Target: Metallopeptidase family protein, from Bacteria

Target sequence: MNRQDFIALVERSWAAIPGEFLERVDNLSLQVEDWADVETLAEVGFEDPRDLLGFYRGLPLDERGFDQLPGLPDVIVLYQRAIEEYARESGEGLLRVIRETLLHELAHYFGFSEEEMDHIEAHWAESGH

Starting binder, a 63-residue minibinder and the first parent sequence: MKRIILTKEEREELQRFGDELFEALIEAKREGDEEEYEKARRKIMRVLYILLMAEDLEEWLRQ

Both the structures and the outcomes described here are computed predictions, judged at the binding interface; none of them is a measurement.

## Candidate 1: Glu23Ala + Leu25Lys + Tyr49Trp

This candidate changes two positions on binder helix 1, Glu23Ala and Leu25Lys, and one on helix 2, Tyr49Trp. It is less likely to bind than the parent sequence, by the model, so the starting design stays as parent. In the parent, Glu23 sits near target Glu20, a like charge; Leu25 packs against target Leu61 and Phe110; and Tyr49 packs against target Leu103 and Trp124. The model does not settle on a reliable placement for the candidate, so its new contacts cannot be read. One likely problem is Lys25, which puts a charge where a greasy side chain met greasy neighbors. The three substitutions are not tested apart.

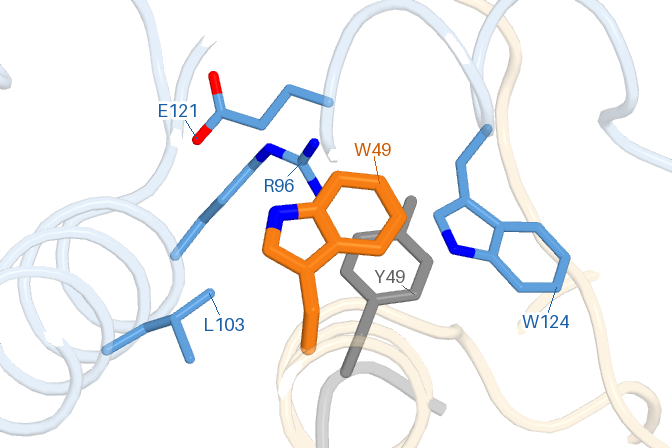
Tyr49Trp in close-up, with the old side chain in gray, the new one in orange and target residues Arg96, Leu103, Glu121 and Trp124 in blue. These views use one predicted model apiece and draw its polar contacts as dashes; the text counts only contacts that most of the models share.

## Candidate 2: Phe22Thr + Leu48Ile + Leu52Val

Here Phe22Thr falls on helix 1, and Leu48Ile and Leu52Val on helix 2. The trio comes out ahead of the parent in the prediction and becomes the new parent sequence. Phe22 packs on target Phe21 and Phe110; Thr22 keeps Phe21 and adds Glu20. Ile48 holds Phe110, gives up Pro18 and gains Ile17 and Phe21. Val52 keeps its backbone hydrogen bond to target Arg99 and its packing on Leu103, and now also packs on Arg99. Elsewhere, the side chain of Tyr37 gains a hydrogen bond to the backbone of target Leu61, while Lys29 and Arg30 lose their packing on Asp62 and Phe66. The smaller or branched side chains may let the helices settle more closely, but which substitution matters most is unknown.

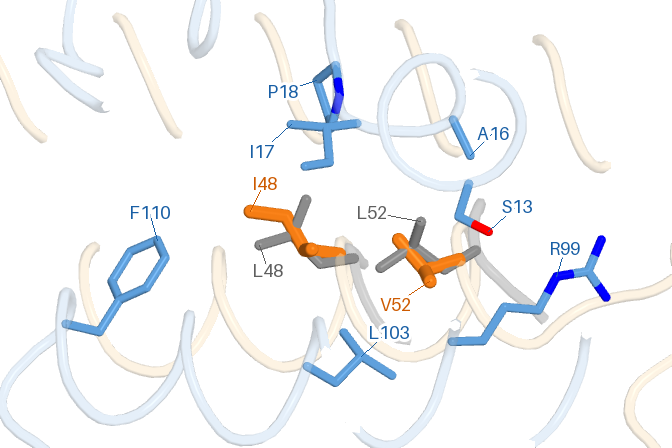
Leu48Ile and Leu52Val near target residues Ser13, Ala16, Ile17, Pro18, Arg99, Leu103 and Phe110.

## Candidate 3: Asp19Lys

The single substitution Asp19Lys reverses a charge on helix 1. It is predicted to bind far worse, and the parent sequence is unchanged. In the parent, the side chain of Asp19 hydrogen-bonds to the backbone of target Glu20 and packs against that residue. The model offers no trustworthy placement for Lys19. By charge alone, lysine beside Glu20 looks attractive, so the result suggests that the hydrogen bond made by the aspartate is worth more here than relief from a nearby like charge.

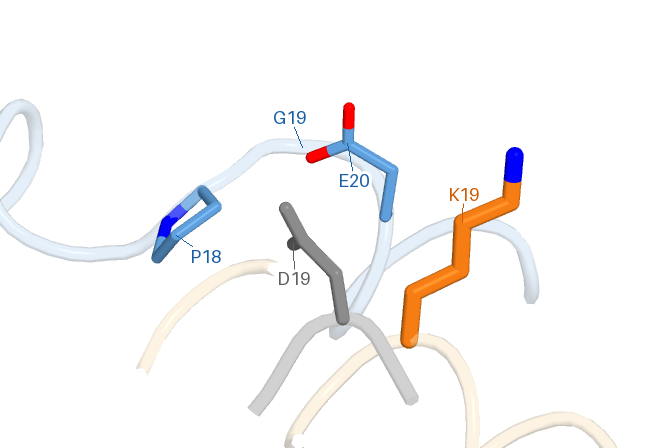
Asp19Lys beside target residues Pro18, Gly19 and Glu20.

## Candidate 4: Glu23Lys + Arg46Gln + Tyr49Phe

Glu23Lys lies on helix 1; Arg46Gln and Tyr49Phe lie on helix 2. The candidate scores below the parent sequence, which is kept. In this parent, Glu23 forms a salt bridge with target Arg24, although Glu20 is also close. Lys23 loses that bridge and packs on Glu20 instead. Gln46 packs on target Trp124, which Arg46 only grazes. Phe49 keeps every listed contact of Tyr49: Leu103, Glu121 and Trp124. Away from the edits, Tyr37 loses its hydrogen bond to the backbone of Leu61. Losing the salt bridge may contribute, since lysine and arginine repel, but the trio cannot be divided into separate effects.

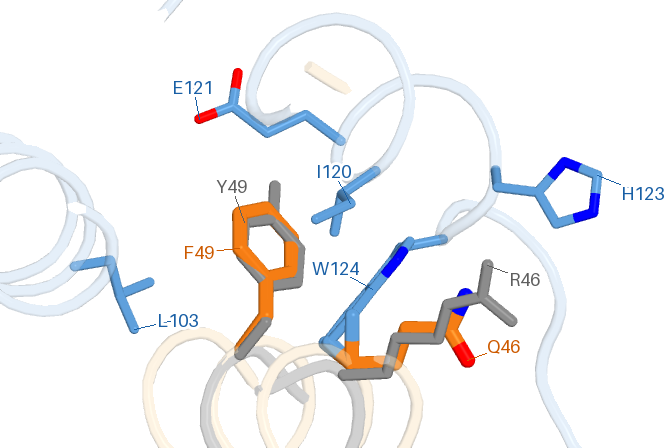
Arg46Gln and Tyr49Phe near target residues Leu103, Ile120, Glu121, His123 and Trp124.

## Candidate 5: Leu51Phe

Leu51Phe enlarges one side chain on helix 2. By the model, this candidate is much less likely to bind, and the parent sequence carries on. Leu51 packs on target Ala16 and Pro18, two small residues. No dependable position is predicted for Phe51, so its contacts are unknown. A reasonable inference is that the bulkier aromatic ring does not fit easily in the space that leucine fills.

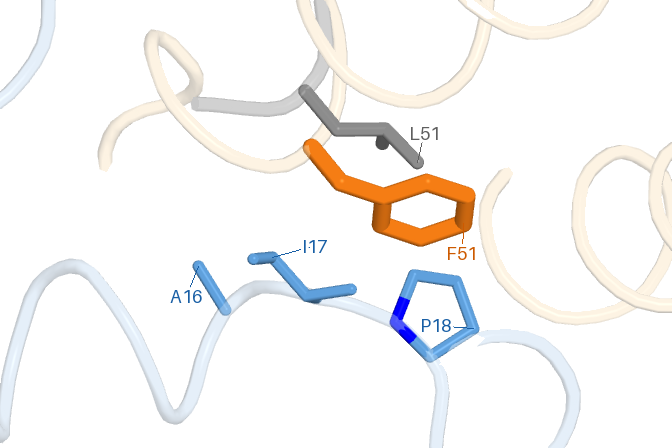
Leu51Phe against target residues Ala16, Ile17 and Pro18.

## Candidate 6: Gly18Gln + Arg42Gln + Met53Tyr

Gly18Gln is on helix 1, with Arg42Gln and Met53Tyr on helix 2. The combination falls far behind the parent sequence in the prediction and is not carried forward. Gly18 has only a marginal contact with target Pro18. Arg42 does more, packing on Phe112 and forming a salt bridge with target Glu116, while Met53 packs on Arg96, Arg99, Glu100 and Leu103. The predicted placement of the candidate is too uncertain to show what replaces these. Glutamine is uncharged and cannot restore the salt bridge, which may be part of the loss; the other two substitutions could matter as much.

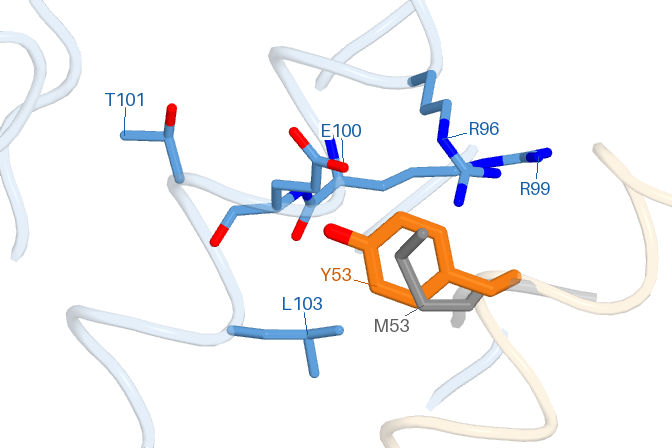
Met53Tyr, laid onto the parent's pose, near target residues Arg96, Arg99, Glu100, Thr101 and Leu103.

## Candidate 7: Arg41Glu + Ile44Gln + Val47Ala

All three substitutions, Arg41Glu, Ile44Gln and Val47Ala, are on helix 2. Together they are predicted to bind far worse, leaving the parent sequence in place. In the parent, the side chain of Arg41 hydrogen-bonds to the backbone of target Phe110 and packs on the same residue. Ile44 packs on Phe21 and Phe110, whereas Val47 makes only slight contact with Pro18. The new arrangement is not confidently predicted. Gln44 places a polar group against two aromatic rings, a plausible source of trouble, though not one isolated from the charge reversal at position 41.

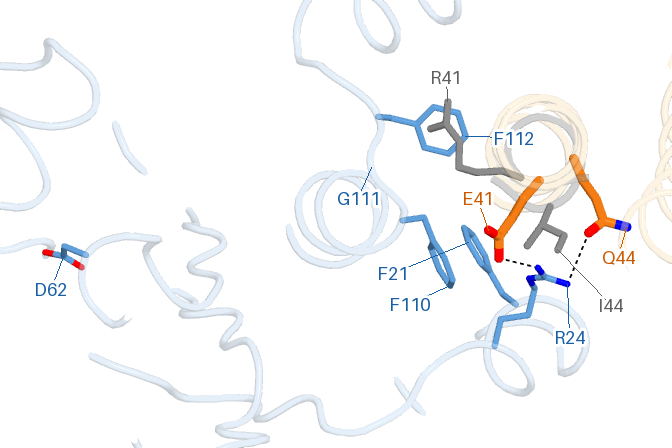
Arg41Glu and Ile44Gln near target residues Phe21, Arg24, Asp62, Phe110, Gly111 and Phe112.

## Candidate 8: Met45Phe

Met45Phe is a single change in the middle of helix 2. It scores above the parent sequence and replaces it. Met45 packs on target Leu103, Leu106, Ala107, Phe110 and Phe112. Phe45 keeps all of these except Leu103, and reaches Ile120 as well. At the binder's start, Met1 loses its packing on target Arg96. Because this substitution stands alone, the gain can be credited to it: an aromatic ring appears to suit this greasy, partly aromatic pocket better than methionine's flexible chain.

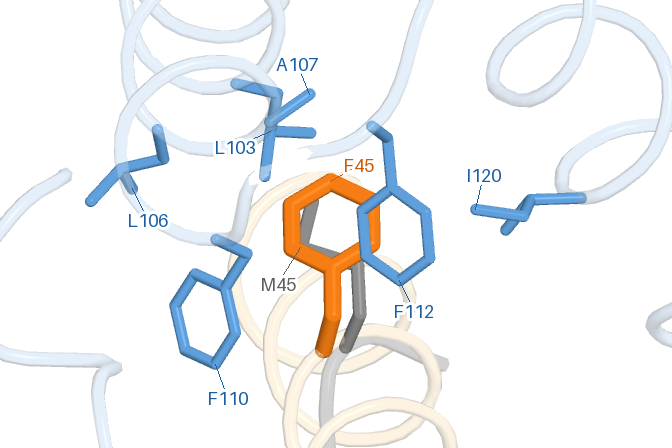
Met45Phe among target residues Leu103, Leu106, Ala107, Phe110, Phe112 and Ile120.

## Candidate 9: Ile44Leu

Ile44Leu swaps one greasy side chain on helix 2 for another of the same size. Even so, the candidate ends up far behind in the prediction, and the parent with Phe45 remains. Ile44 packs on target Phe21 and Phe110. Leu44 has no reliably predicted placement, so the contacts do not explain the drop. Greasiness and size hardly differ, which leaves the shape of the side chain as the likeliest factor in this particular sequence.

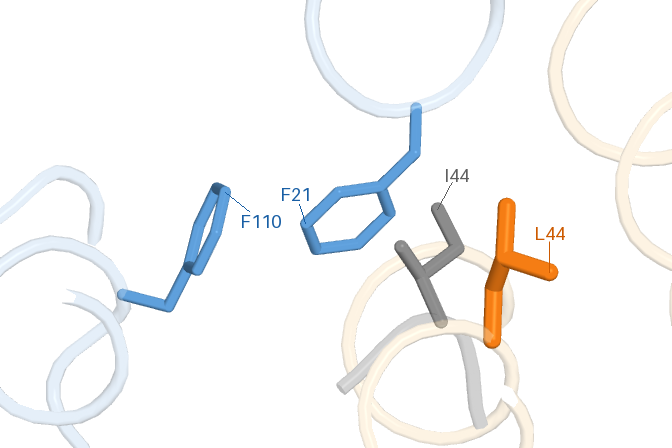
Ile44Leu facing target residues Phe21 and Phe110.

## Candidate 10: Phe45Leu + Ile50Trp + Met53Trp

Helix 2 takes three substitutions: Phe45Leu, Ile50Trp and Met53Trp. The model rates this candidate much less likely to bind, and the parent sequence is retained. Phe45 packs on target Leu106, Ala107, Phe110, Phe112 and Ile120; Ile50 packs on Trp124; Met53 covers Arg96, Arg99, Glu100 and Leu103. None of the replacements is placed with confidence. Two bulky tryptophans may be hard to accommodate at once, but the loss of the Phe45 ring is mixed in with them.

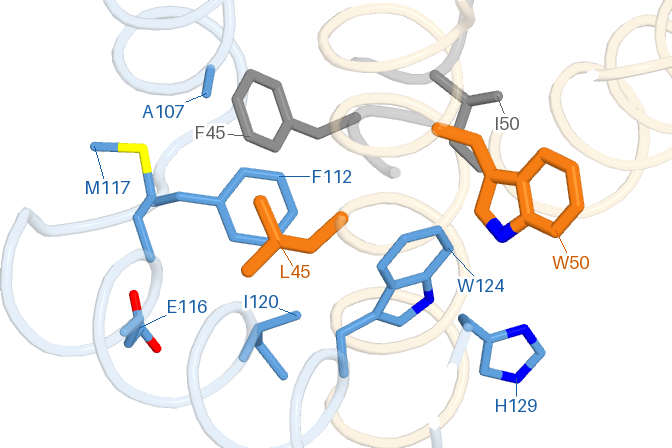
Phe45Leu and Ile50Trp near target residues Ala107, Phe112, Glu116, Met117, Ile120, Trp124 and His129.

## Candidate 11: Glu34Asp + Tyr37Phe + Leu51Met

Glu34Asp, Tyr37Phe and Leu51Met are spread along helix 2. The set is predicted to bind far worse than the parent sequence, which stays. Glu34 packs on target Phe66. Tyr37 also packs there, and its side chain hydrogen-bonds to the backbone of Leu61. Leu51 packs on Ala16 and Pro18. The candidate's own contacts cannot be read reliably. Phenylalanine has no hydroxyl group, so it cannot make the hydrogen bond of Tyr37; that may hurt, with unknown shares for the other two.

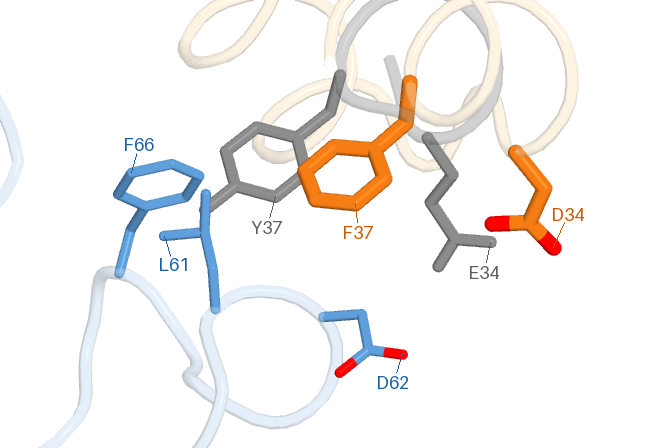
Glu34Asp and Tyr37Phe near target residues Leu61, Asp62 and Phe66.

## Candidate 12: Lys2Phe + Lys29Arg + Ile48Leu

This candidate combines Lys2Phe in the opening loop, Lys29Arg on helix 1 and Ile48Leu on helix 2. It scores far below the parent sequence and is dropped. Phe2 gains a backbone hydrogen bond to target Arg96 and packs on Ala125. The side chain of Arg29 hydrogen-bonds to the backbone of Leu61, but gives up Phe66 and sits close to Arg64, a like charge. Leu48 keeps Ile17 and Phe110 and loses Phe21. Elsewhere, Gln15 loses its hydrogen bond to the backbone of Ala16, and Leu51 its packing there. These losses may outweigh the local gains, though no single substitution can be blamed.

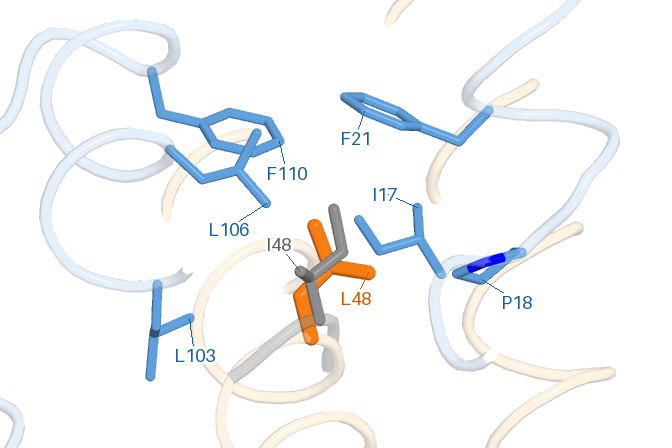
Ile48Leu near target residues Ile17, Pro18, Phe21, Leu103, Leu106 and Phe110.

## Candidate 13: Ile26Phe + Ile44Leu + Arg46Glu

Ile26Phe is on helix 1, while Ile44Leu and Arg46Glu are on helix 2. This trio is more likely to bind, by the model, and becomes the parent sequence. Phe26 keeps target Arg24 and exchanges Val25 for Leu61. Leu44 packs on Phe21 and Phe110, just as Ile44 does. Glu46 has only a faint contact with Trp124. The side chain of Lys29 gains a hydrogen bond to the backbone of Leu61, while Arg41 loses Asp62 and Leu51 loses Ala16. Since Ile44Leu alone fares far worse in candidate 9, its companions probably compensate; the larger Phe26 is one possible reason.

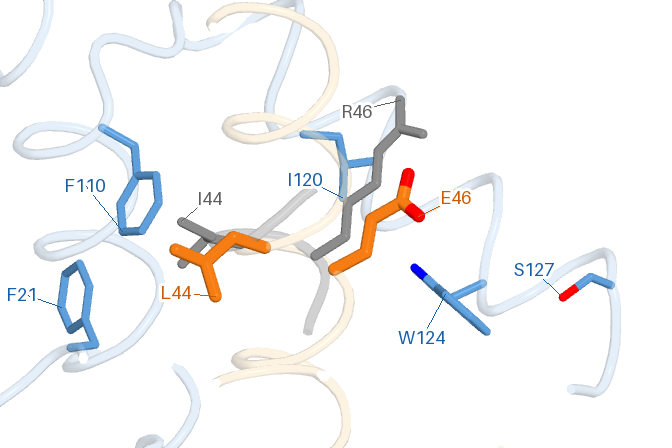
Ile44Leu and Arg46Glu near target residues Phe21, Phe110, Ile120, Trp124 and Ser127.

## Candidate 14: Met1Asn + Arg3His + Thr7Ser

Three substitutions, Met1Asn, Arg3His and Thr7Ser, fall in the binder's opening loop. The prediction puts the candidate ahead of its parent, and it takes over as the parent sequence. The edited residues explain little: Met1 packs on target Arg96, Asn1 scarcely reaches it, and positions 3 and 7 have no lasting target contact before or after. The one listed gain is elsewhere, a salt bridge between the unchanged Glu55 and target Arg99. It may help, but how the loop edits would bring it about is unclear.

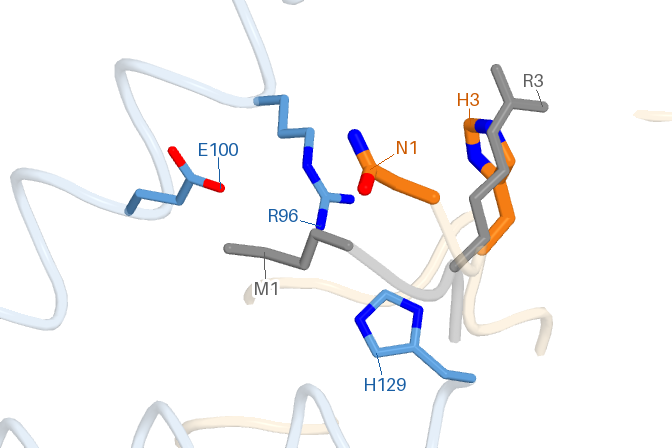
Met1Asn and Arg3His near target residues Arg96, Glu100 and His129.

## Candidate 15: Gln15Lys + Phe26Ile + Val52Leu

Gln15Lys and Phe26Ile alter helix 1, and Val52Leu alters helix 2. The result is a candidate predicted to bind far worse, so the parent sequence holds. Lys15 hydrogen-bonds through its side chain to the backbone of target Ala15, where Gln15 does so to Ala16. Ile26 trades Leu61 for Val25. Leu52 keeps its backbone hydrogen bond to Arg99 but packs on Ser13 and Leu103 rather than Arg99 and Leu103. The Glu55 salt bridge with Arg99 and the Lys29 hydrogen bond to the backbone of Leu61 both disappear. Losing these polar contacts is a plausible cause, not assignable to one edit.

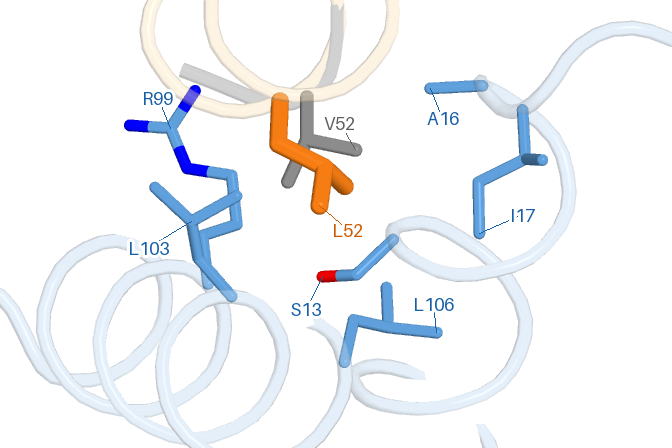
Val52Leu near target residues Ser13, Ala16, Ile17, Arg99, Leu103 and Leu106.

## Candidate 16: Thr22Tyr

Thr22Tyr puts a large aromatic side chain on helix 1. It drops far below the parent sequence in the prediction and is not adopted. Thr22 packs on target Glu20 and Phe21; Tyr22 keeps Phe21 and swaps Glu20 for Arg24. Meanwhile Phe26 loses both of its contacts, Arg24 and Leu61, and Lys29 loses its hydrogen bond to the backbone of Leu61. The bulk of tyrosine probably disturbs these neighbors, costing more than its own new contact returns.

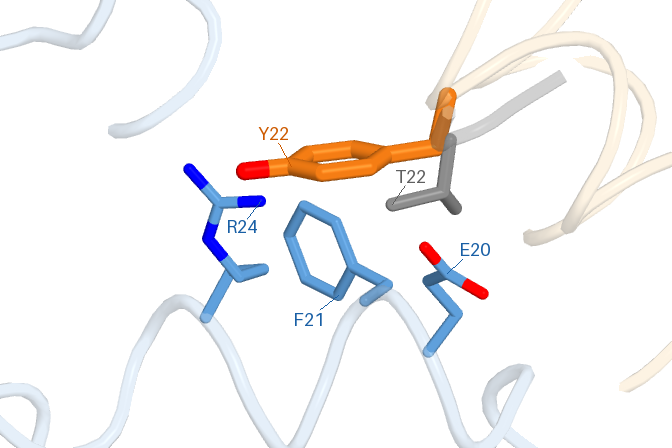
Thr22Tyr near target residues Glu20, Phe21 and Arg24.

## Final sequence

The overall best is candidate 14, predicted to bind far better than the starting design.

Final binder sequence: NKHIILSKEEREELQRFGDELTEALFEAKREGDEEEYEKARRKLFEVIYILVMAEDLEEWLRQ

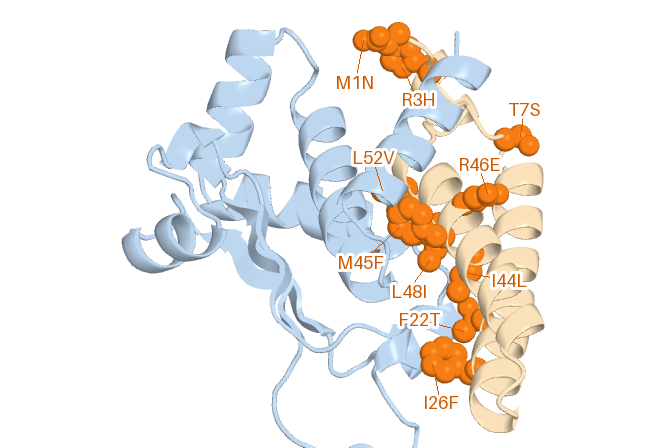
The whole final complex, with the target in pale blue, the binder in pale orange and the side chains that differ from the start as orange spheres.

## What this target wants from a binder

The predictions favor a greasy face on helix 2, set against target Phe21, Leu103, Phe110 and Phe112. Position 45 gives the clearest lesson: phenylalanine beats methionine there when tested alone. Position 51 wants leucine; phenylalanine alone is strongly disfavored, and methionine fails within a trio. Isoleucine at 48 and valine at 52 arrive in a favored trio, and returning either to leucine appears only in disfavored ones, so the preference is likely but not isolated. Position 44 should stay greasy, but its best shape depends on the rest of the sequence: leucine fails alone and is accepted alongside Phe26 and Glu46.

On helix 1, Asp19 is worth keeping for its hydrogen bond to the backbone of Glu20. Position 22 favors small threonine over tyrosine, and Phe26 seems to work well beside it, though its own effect is never isolated.

Around this core, polar partners should match the target: Arg42 with Glu116, Glu55 with Arg99 and Glu59 with Arg12. Tyr37 and Arg41 are best left as they are, since their side chains hydrogen-bond to the target's backbone, and Tyr49 and Met53 have no favored replacement among those tried. What to avoid is extra bulk at 22 or 51 and, more tentatively, charged or polar groups facing the greasy patch and lost charge pairs.